Side-chain substitutions in a minibinder against a DUF302 protein

A lysine on one of the target's helices stood out in the binding site, offering a charged tip for salt bridges and a hydrocarbon stem for packing beside a largely nonpolar surface. The target was a DUF302 domain-containing protein from Actinomycetes, or possibly one domain of it, and the binder was a helical miniprotein of 80 residues.

Target sequence: MDVGIGTYTAMGFDEAVEATREALADRGFGILHEIDLTATLKKKIDKDIERVLILGACNPGFAGEAFDVSKEVALMLPCNVVVRESSGGCVIEAQNPALLAQVISGGLQDMADELSAQMRSMMKDLTR

Starting binder sequence: SVTNEEGIRILRGFIRDLNQTIGWLQELIAAIEGDPADAGDEDDQRDLAILKSYLATNQGKVRFYERLLAEYQRAARAAS

Predicted complex (target, then binder):
Amino acid sequence: MDVGIGTYTAMGFDEAVEATREALADRGFGILHEIDLTATLKKKIDKDIERVLILGACNPGFAGEAFDVSKEVALMLPCNVVVRESSGGCVIEAQNPALLAQVISGGLQDMADELSAQMRSMMKDLTR
Amino acid sequence: SVTNEEGIRILRGFIRDLNQTIGWLQELIAAIEGDPADAGDEDDQRDLAILKSYLATNQGKVRFYERLLAEYQRAARAAS
Repeated sequence: MDVGIGTYTAMGFDEAVEATREALADRGFGILHEIDLTATLKKKIDKDIERVLILGACNPGFAGEAFDVSKEVALMLPCNVVVRESSGGCVIEAQNPALLAQVISGGLQDMADELSAQMRSMMKDLTR
Repeated sequence: SVTNEEGIRILRGFIRDLNQTIGWLQELIAAIEGDPADAGDEDDQRDLAILKSYLATNQGKVRFYERLLAEYQRAARAAS
């Protein structure tokens, strides 16, 4: 059972990654880190896998609001956005912040719903 | 608000997804640490430190969600 927000796109991997970066930037997300599993495993141990990139994304404004309410919850809000090759295109997915807010007490549901709406809007734009 | 059963489902999903990320981070760290040339390479040592920090962060999230999951499970048993 999927607790994420995601989409499938017919874009090739490099195009999907660039589109994801742009969609995140358009919505005020910064990328804190990128983890390229495929390139690292190929370089270090000559292992071939399907292409996967993990983008650690954070919206500083929402992170600040969450931090003011609960430092513990603020640490749970930054998300990994995963882009992976699948079925001739790519799957792009992230955890759903609105579901996180449902299981954690505290007055963050409205902010988490807005984050989820932004993620759903991004996924709609990426569905090509 | 969610039922106890829905909370359990959500938390198990989050833990499953985080454990996948943890597994990927552990594989990357092992790949870097397993290359003897890496000991003297400043870029590899910087990457290793970053990956270990991300690993610790994700492991901390799993521990937090596991505590919360246990609370939902106890509540579900008490209600049954």

All structures and effects were computed rather than measured, by predicting each complex and comparing the interfaces.

The first variant, F14I in the binder's first helix, was predicted to bind worse than the starting design. F14 had nestled among target V3, Q95, L99 and L100, with a backbone hydrogen bond to Q95. With isoleucine, the binder could not be placed reliably. A shorter, branched side chain probably could not fill the space occupied by the ring, and phenylalanine stayed.

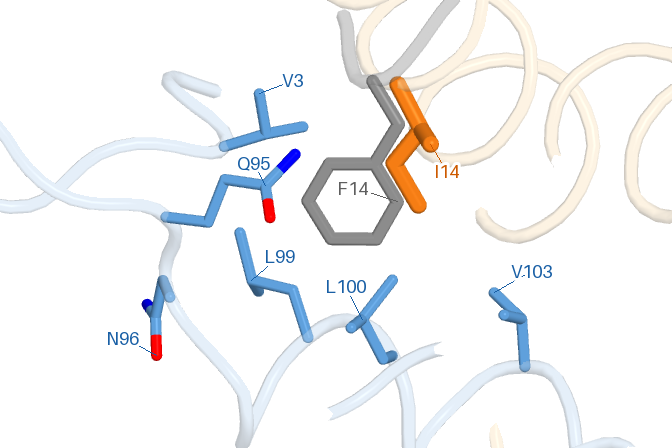
F14I near target V3, Q95, L99 and L100, with the old side chain in gray, the new one in orange and target residues in blue. The close-ups each come from a single predicted structure, whose polar contacts are dashed; the discussion ignores those that don't recur across predictions.

One turn earlier, the substitution I10F was expected to hurt. Binder I10 had rested against target L99 and V103, whereas the variant had no dependable docked position. An aromatic ring may have been the wrong shape for this spot on the target helix. The starting design remained the running best.

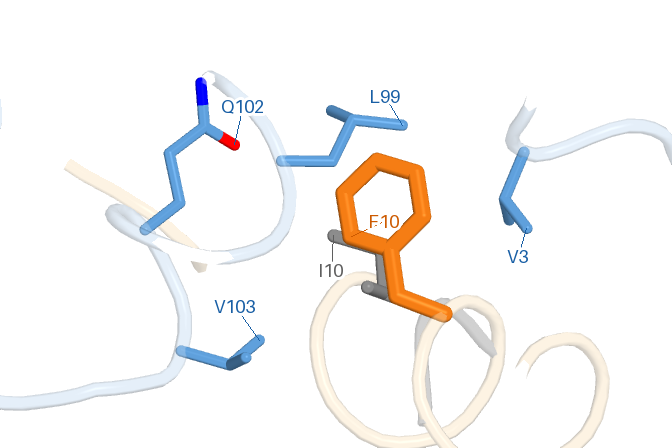
I10F laid onto the earlier design's pose, beside target V3, L99, Q102 and V103.

R9K left predicted binding about the same and was not kept. Lysine lay against target M1 as arginine had, preserving the positive charge. Elsewhere, binder I10 gained contact with M1, while F14 lost its hydrogen bond to target Q95 and W24 lost contact with target V52.

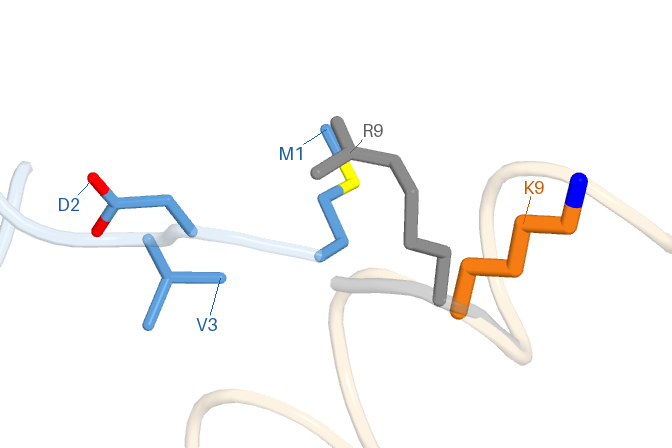
R9K beside target M1, D2 and V3.

The variant carrying T21I, in the first helix, was predicted to bind better. Threonine had only grazed target N80, but isoleucine packed against both N80 and V82 on a target strand. Both side chains branch at the beta carbon, so the gain plausibly came from exchanging a hydroxyl for a nonpolar group with more reach. This variant became the running best.

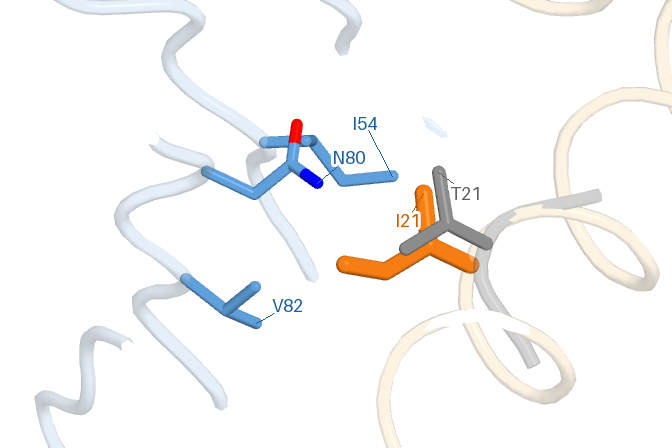
T21I with target I54, N80 and V82.

N58L and F64I, made together in the third helix, were expected to hurt greatly. Binder N58 had formed a hydrogen bond with target N80, and F64 had covered target E72, M76 and I104. No trustworthy arrangement emerged for the variant, and it was dropped. Leucine cannot make that side-chain hydrogen bond and isoleucine offers less surface than a ring, but this pair alone could not separate the two effects.

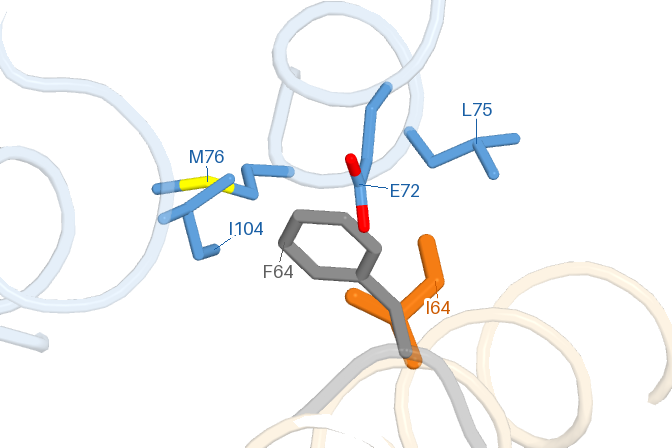
F64I among target E72, L75, M76 and I104.

The charge reversal R9E was expected to help. In the running best, arginine only brushed target D2 and V3. Glutamate settled against target M1, binder I10 also reached M1, and binder R16 formed a hydrogen bond to its backbone. Since lysine had touched M1 without benefit, the negative charge may have mattered, perhaps by suiting the amino terminus of the modelled target chain. R9E was carried forward with T21I.

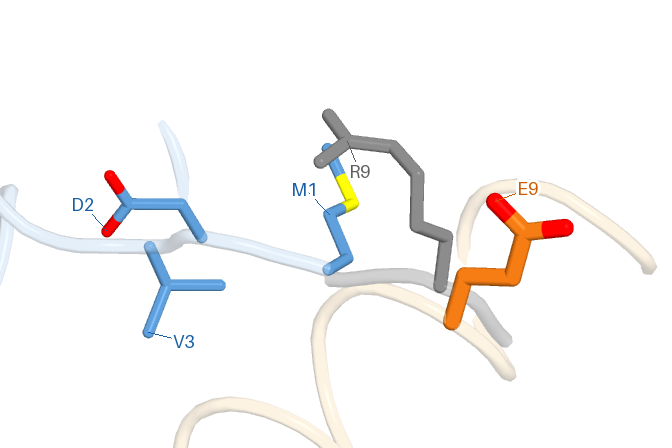
R9E next to target M1, D2 and V3.

A variant combining D38R and K61I was predicted to bind far worse. Binder D38, in the second helix, had packed and formed a salt bridge with target K44. Binder K61 had lain along target M76 and donated a hydrogen bond to the backbone of P78. The new complex was too uncertain to interpret. Repulsion between arginine and K44, loss of the hydrogen bond, or both could have been responsible, and neither substitution was kept.

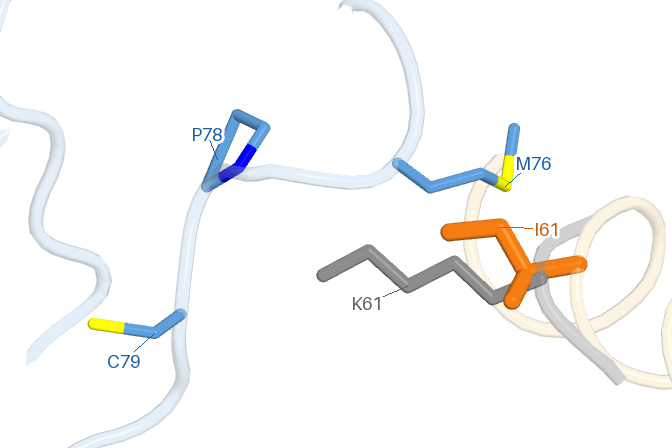
K61I superimposed on the earlier design's pose, with target M76, P78 and C79.

With I10M, the binder was predicted to bind much worse than the running best. I10 had by then been touching target M1, L99 and V103, and the methionine variant found no convincing placement. Methionine and phenylalanine are both hydrophobic, so their results suggested that this position needed the compact, branched shape of isoleucine, which was retained.

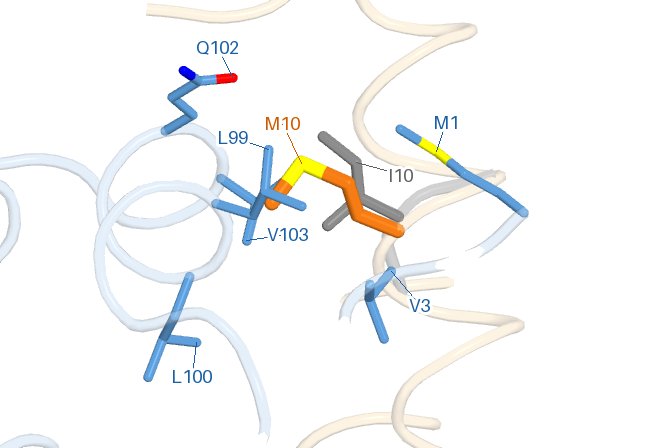
I10M overlaid on the earlier design's pose, near target M1, L99 and V103.

L51I, in the third helix, made no appreciable difference to predicted binding. Leucine had packed against target I35, while its isomer only skimmed that residue. The looser contact seemed to cost little, and the running best was unchanged.

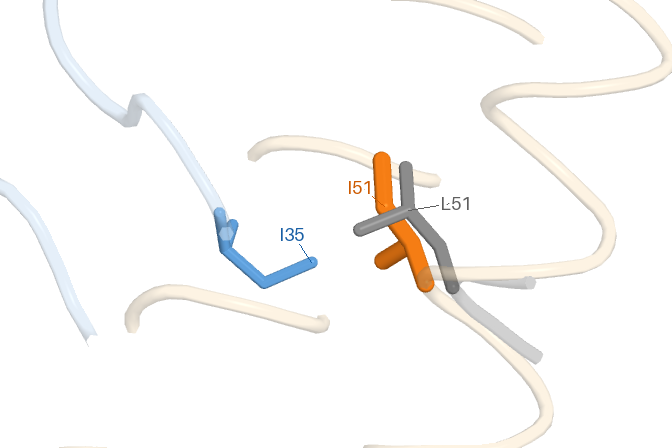
L51I opposite target I35.

Together, D38T and Y54S were expected to help. T38 gave up the aspartate's salt bridge and scarcely reached target K44. S54 lost the tyrosine's hydrogen bond to target N80 and most of its packing against H33 and I35. Meanwhile, binder L18 gained contact with target Q95, and binder D35 with target K44. The local losses did not explain the improvement, although smaller side chains may have let the binder seat itself differently. Both substitutions were carried forward, and neither could be credited alone.

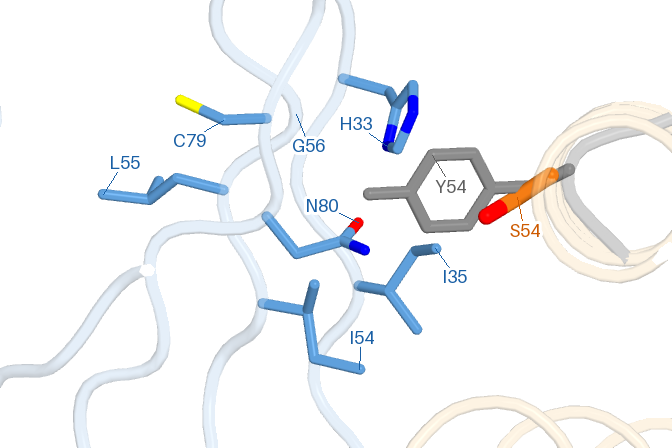
Y54S with surrounding target residues, including H33, I35 and N80.

L51I was then made on this new background, where it was predicted to bind better. Isoleucine now packed against target I35, as leucine had. In addition, binder T38 gained a hydrogen bond to target K44, binder D44 packed against that lysine, and binder D41 formed a salt bridge with target K43. Removing the bulky tyrosine one turn away may have changed which shape fitted best, a reminder that a substitution's effect can depend on its neighbors. L51I joined the running best.

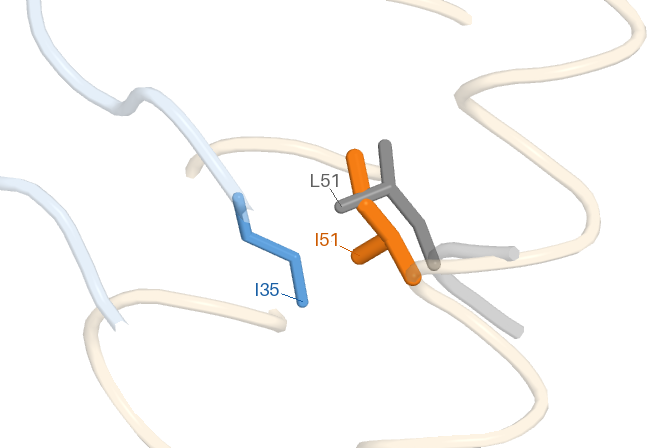
L51I alongside target I35.

D44P, in the third helix, was expected to hurt. The aspartate had formed salt bridges with target K43 and K44 and packed against the latter, whereas proline kept no consistent contact with the target. Proline removes the charge and can also distort a helix, and either could account for the result. D44 stayed.

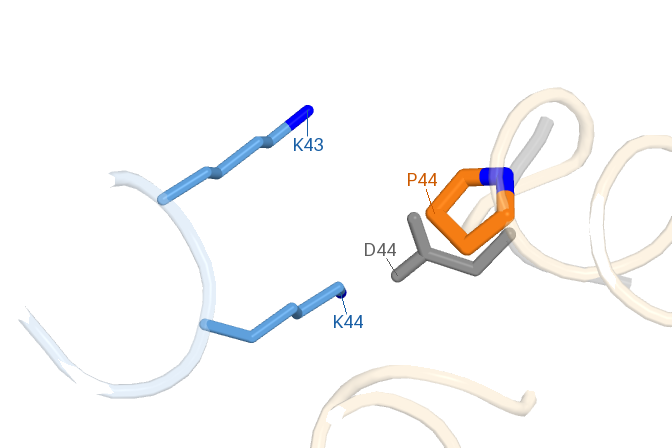
D44P facing target K43 and K44.

Predicted binding was essentially unchanged by K61Q. Lysine had donated hydrogen bonds to the backbone of target M76 and P78 while resting on M76. Glutamine bonded to the backbone of L75 instead and touched L75 and M76. A long, neutral donor could apparently stand in for the charged one, but the running best kept lysine.

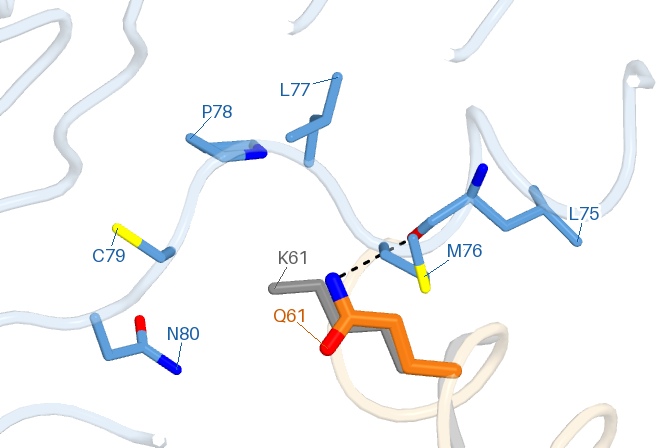
K61Q along the target segment from L75 to N80.

On its own, F64I was expected neither to help nor to hurt. Phenylalanine had contacted target E72 and I104, and isoleucine contacted E72 and M76. The substitution was not adopted, but its tolerance pointed to N58L as the likelier cause of the earlier pair's large loss. That inference was tentative, because the background had since changed.

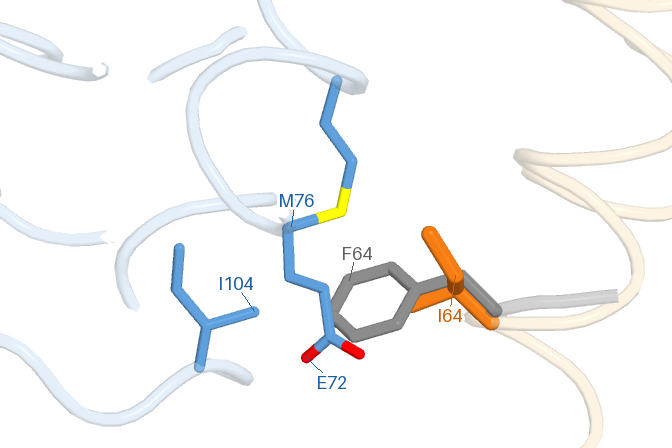
F64I with target E72, M76 and I104.

The variant with F64L and R67N was predicted to bind about as well as the running best. L64 met target L75 in place of E72 and I104, and N67 lost the arginine's salt bridge to E72 without finding a lasting partner. Binder D17 gained packing against target Q95, while binder D44 lost its packing against K44. Neither the ring nor this salt bridge seemed essential, though the pair was not carried forward.

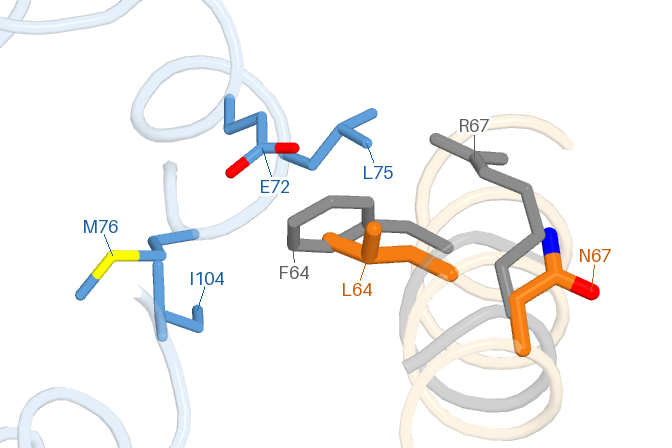
F64L and R67N near target E72, L75, M76 and I104.

I51V had a neutral effect on predicted binding. Valine, one carbon smaller, still reached target I35, which suggested that a short branched side chain was enough here. Isoleucine remained in place.

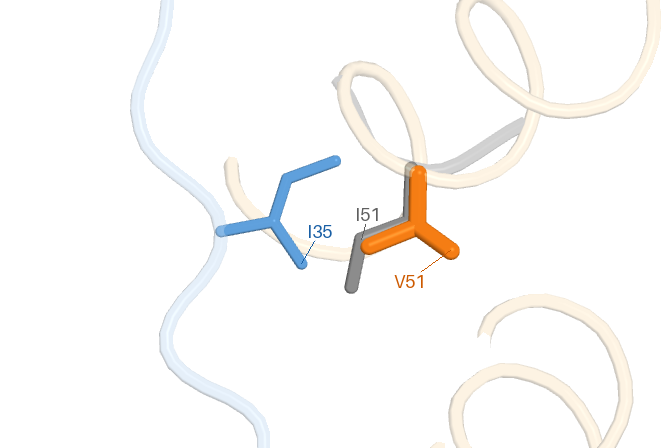
I51V beside target I35.

With I32E, at the end of the first helix, expected binding stayed level. Glutamate preserved the isoleucine's contact with target T40 and added packing and a salt bridge with K44, while binder D44 stopped packing against that lysine. K44 already had acidic partners, so another may have had little to add. The substitution was set aside.

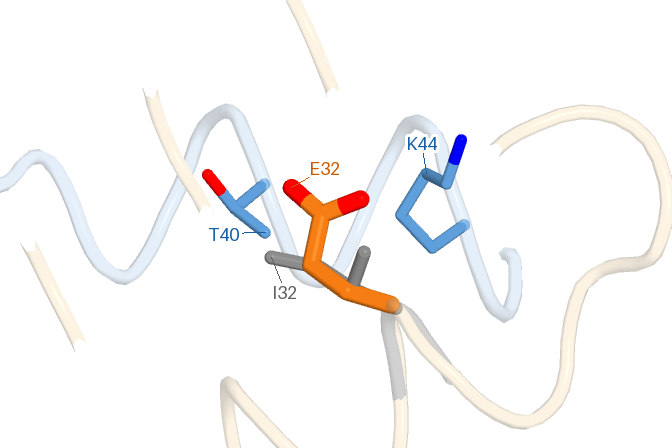
I32E with target T40 and K44.

Lengthening an acidic side chain through D44E brought no clear change in predicted binding. Glutamate kept the salt bridges to target K43 and K44 but not the packing against K44. Binder D41 lost its salt bridge to K43, and binder I50 lost contact with target I35. Taken with the proline result, this suggested that either acid could serve, and aspartate was retained.

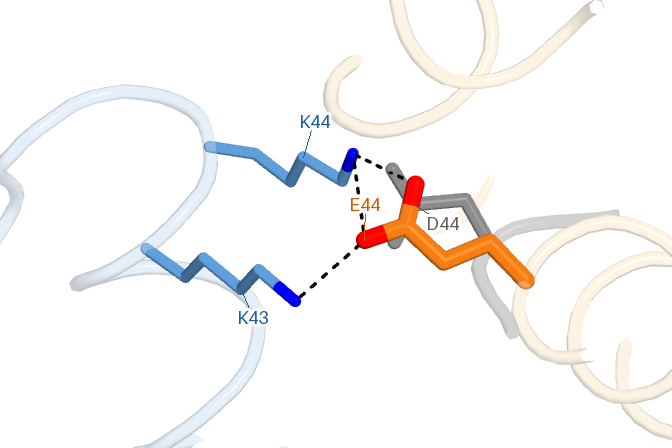
D44E opposite target K43 and K44.

The A31E variant was predicted to bind worse and was not kept. Alanine had sat against target I45. Glutamate touched both L41 and I45, and binder D44 lost its packing against K44. Pressing a carboxylate against nonpolar side chains probably cost more in lost hydration than the added contact returned.

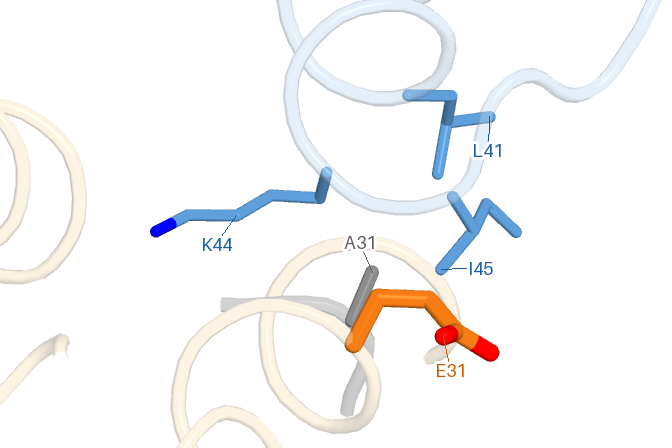
A31E among target L41, K44 and I45.

The best design overall therefore carried R9E, T21I, D38T, L51I and Y54S. It was predicted to bind far better than the starting design, and its interface was modelled with confidence.

Final binder sequence: SVTNEEGIEILRGFIRDLNQIIGWLQELIAAIEGDPATAGDEDDQRDLAIIKSSLATNQGKVRFYERLLAEYQRAARAAS

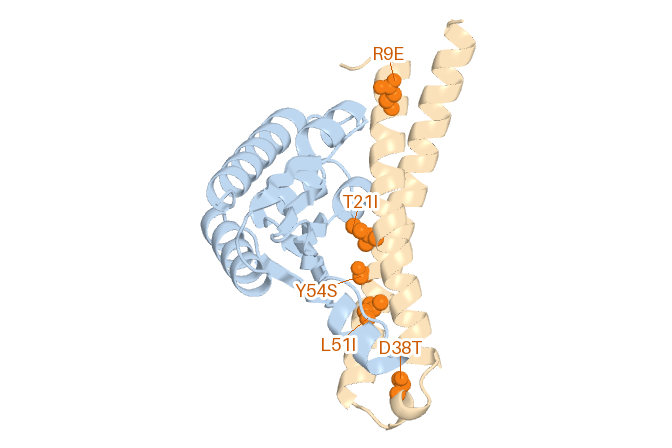
The whole final complex, with the target in pale blue, the binder in pale orange and side chains that differ from the start as orange spheres.

Against this target, the predictions favored a closely fitted hydrophobic face on the binder's first helix. It had isoleucine at position 10 against target L99 and V103, phenylalanine at 14 among V3, Q95, L99 and L100, and isoleucine at 21 by N80. Binder W24 and L28 continued that face toward target L37, although neither was varied. Near target I35, the predictions favored isoleucine or valine at binder position 51, once S54 and T38 were both present.

The preferred polar contacts were an acid at binder position 44, accompanied by D35 and D41 around target K43 and K44, and glutamate at 9 beside target M1. Hydrogen-bonding side chains at binder positions 58 and 61 appeared worth keeping, though the evidence for losing them came from paired substitutions, while positions 64 and 67 were more permissive. The predictions argued against phenylalanine or methionine at 10, trading the ring at 14 for isoleucine, proline at 44, and glutamate in place of the small nonpolar alanine at 31.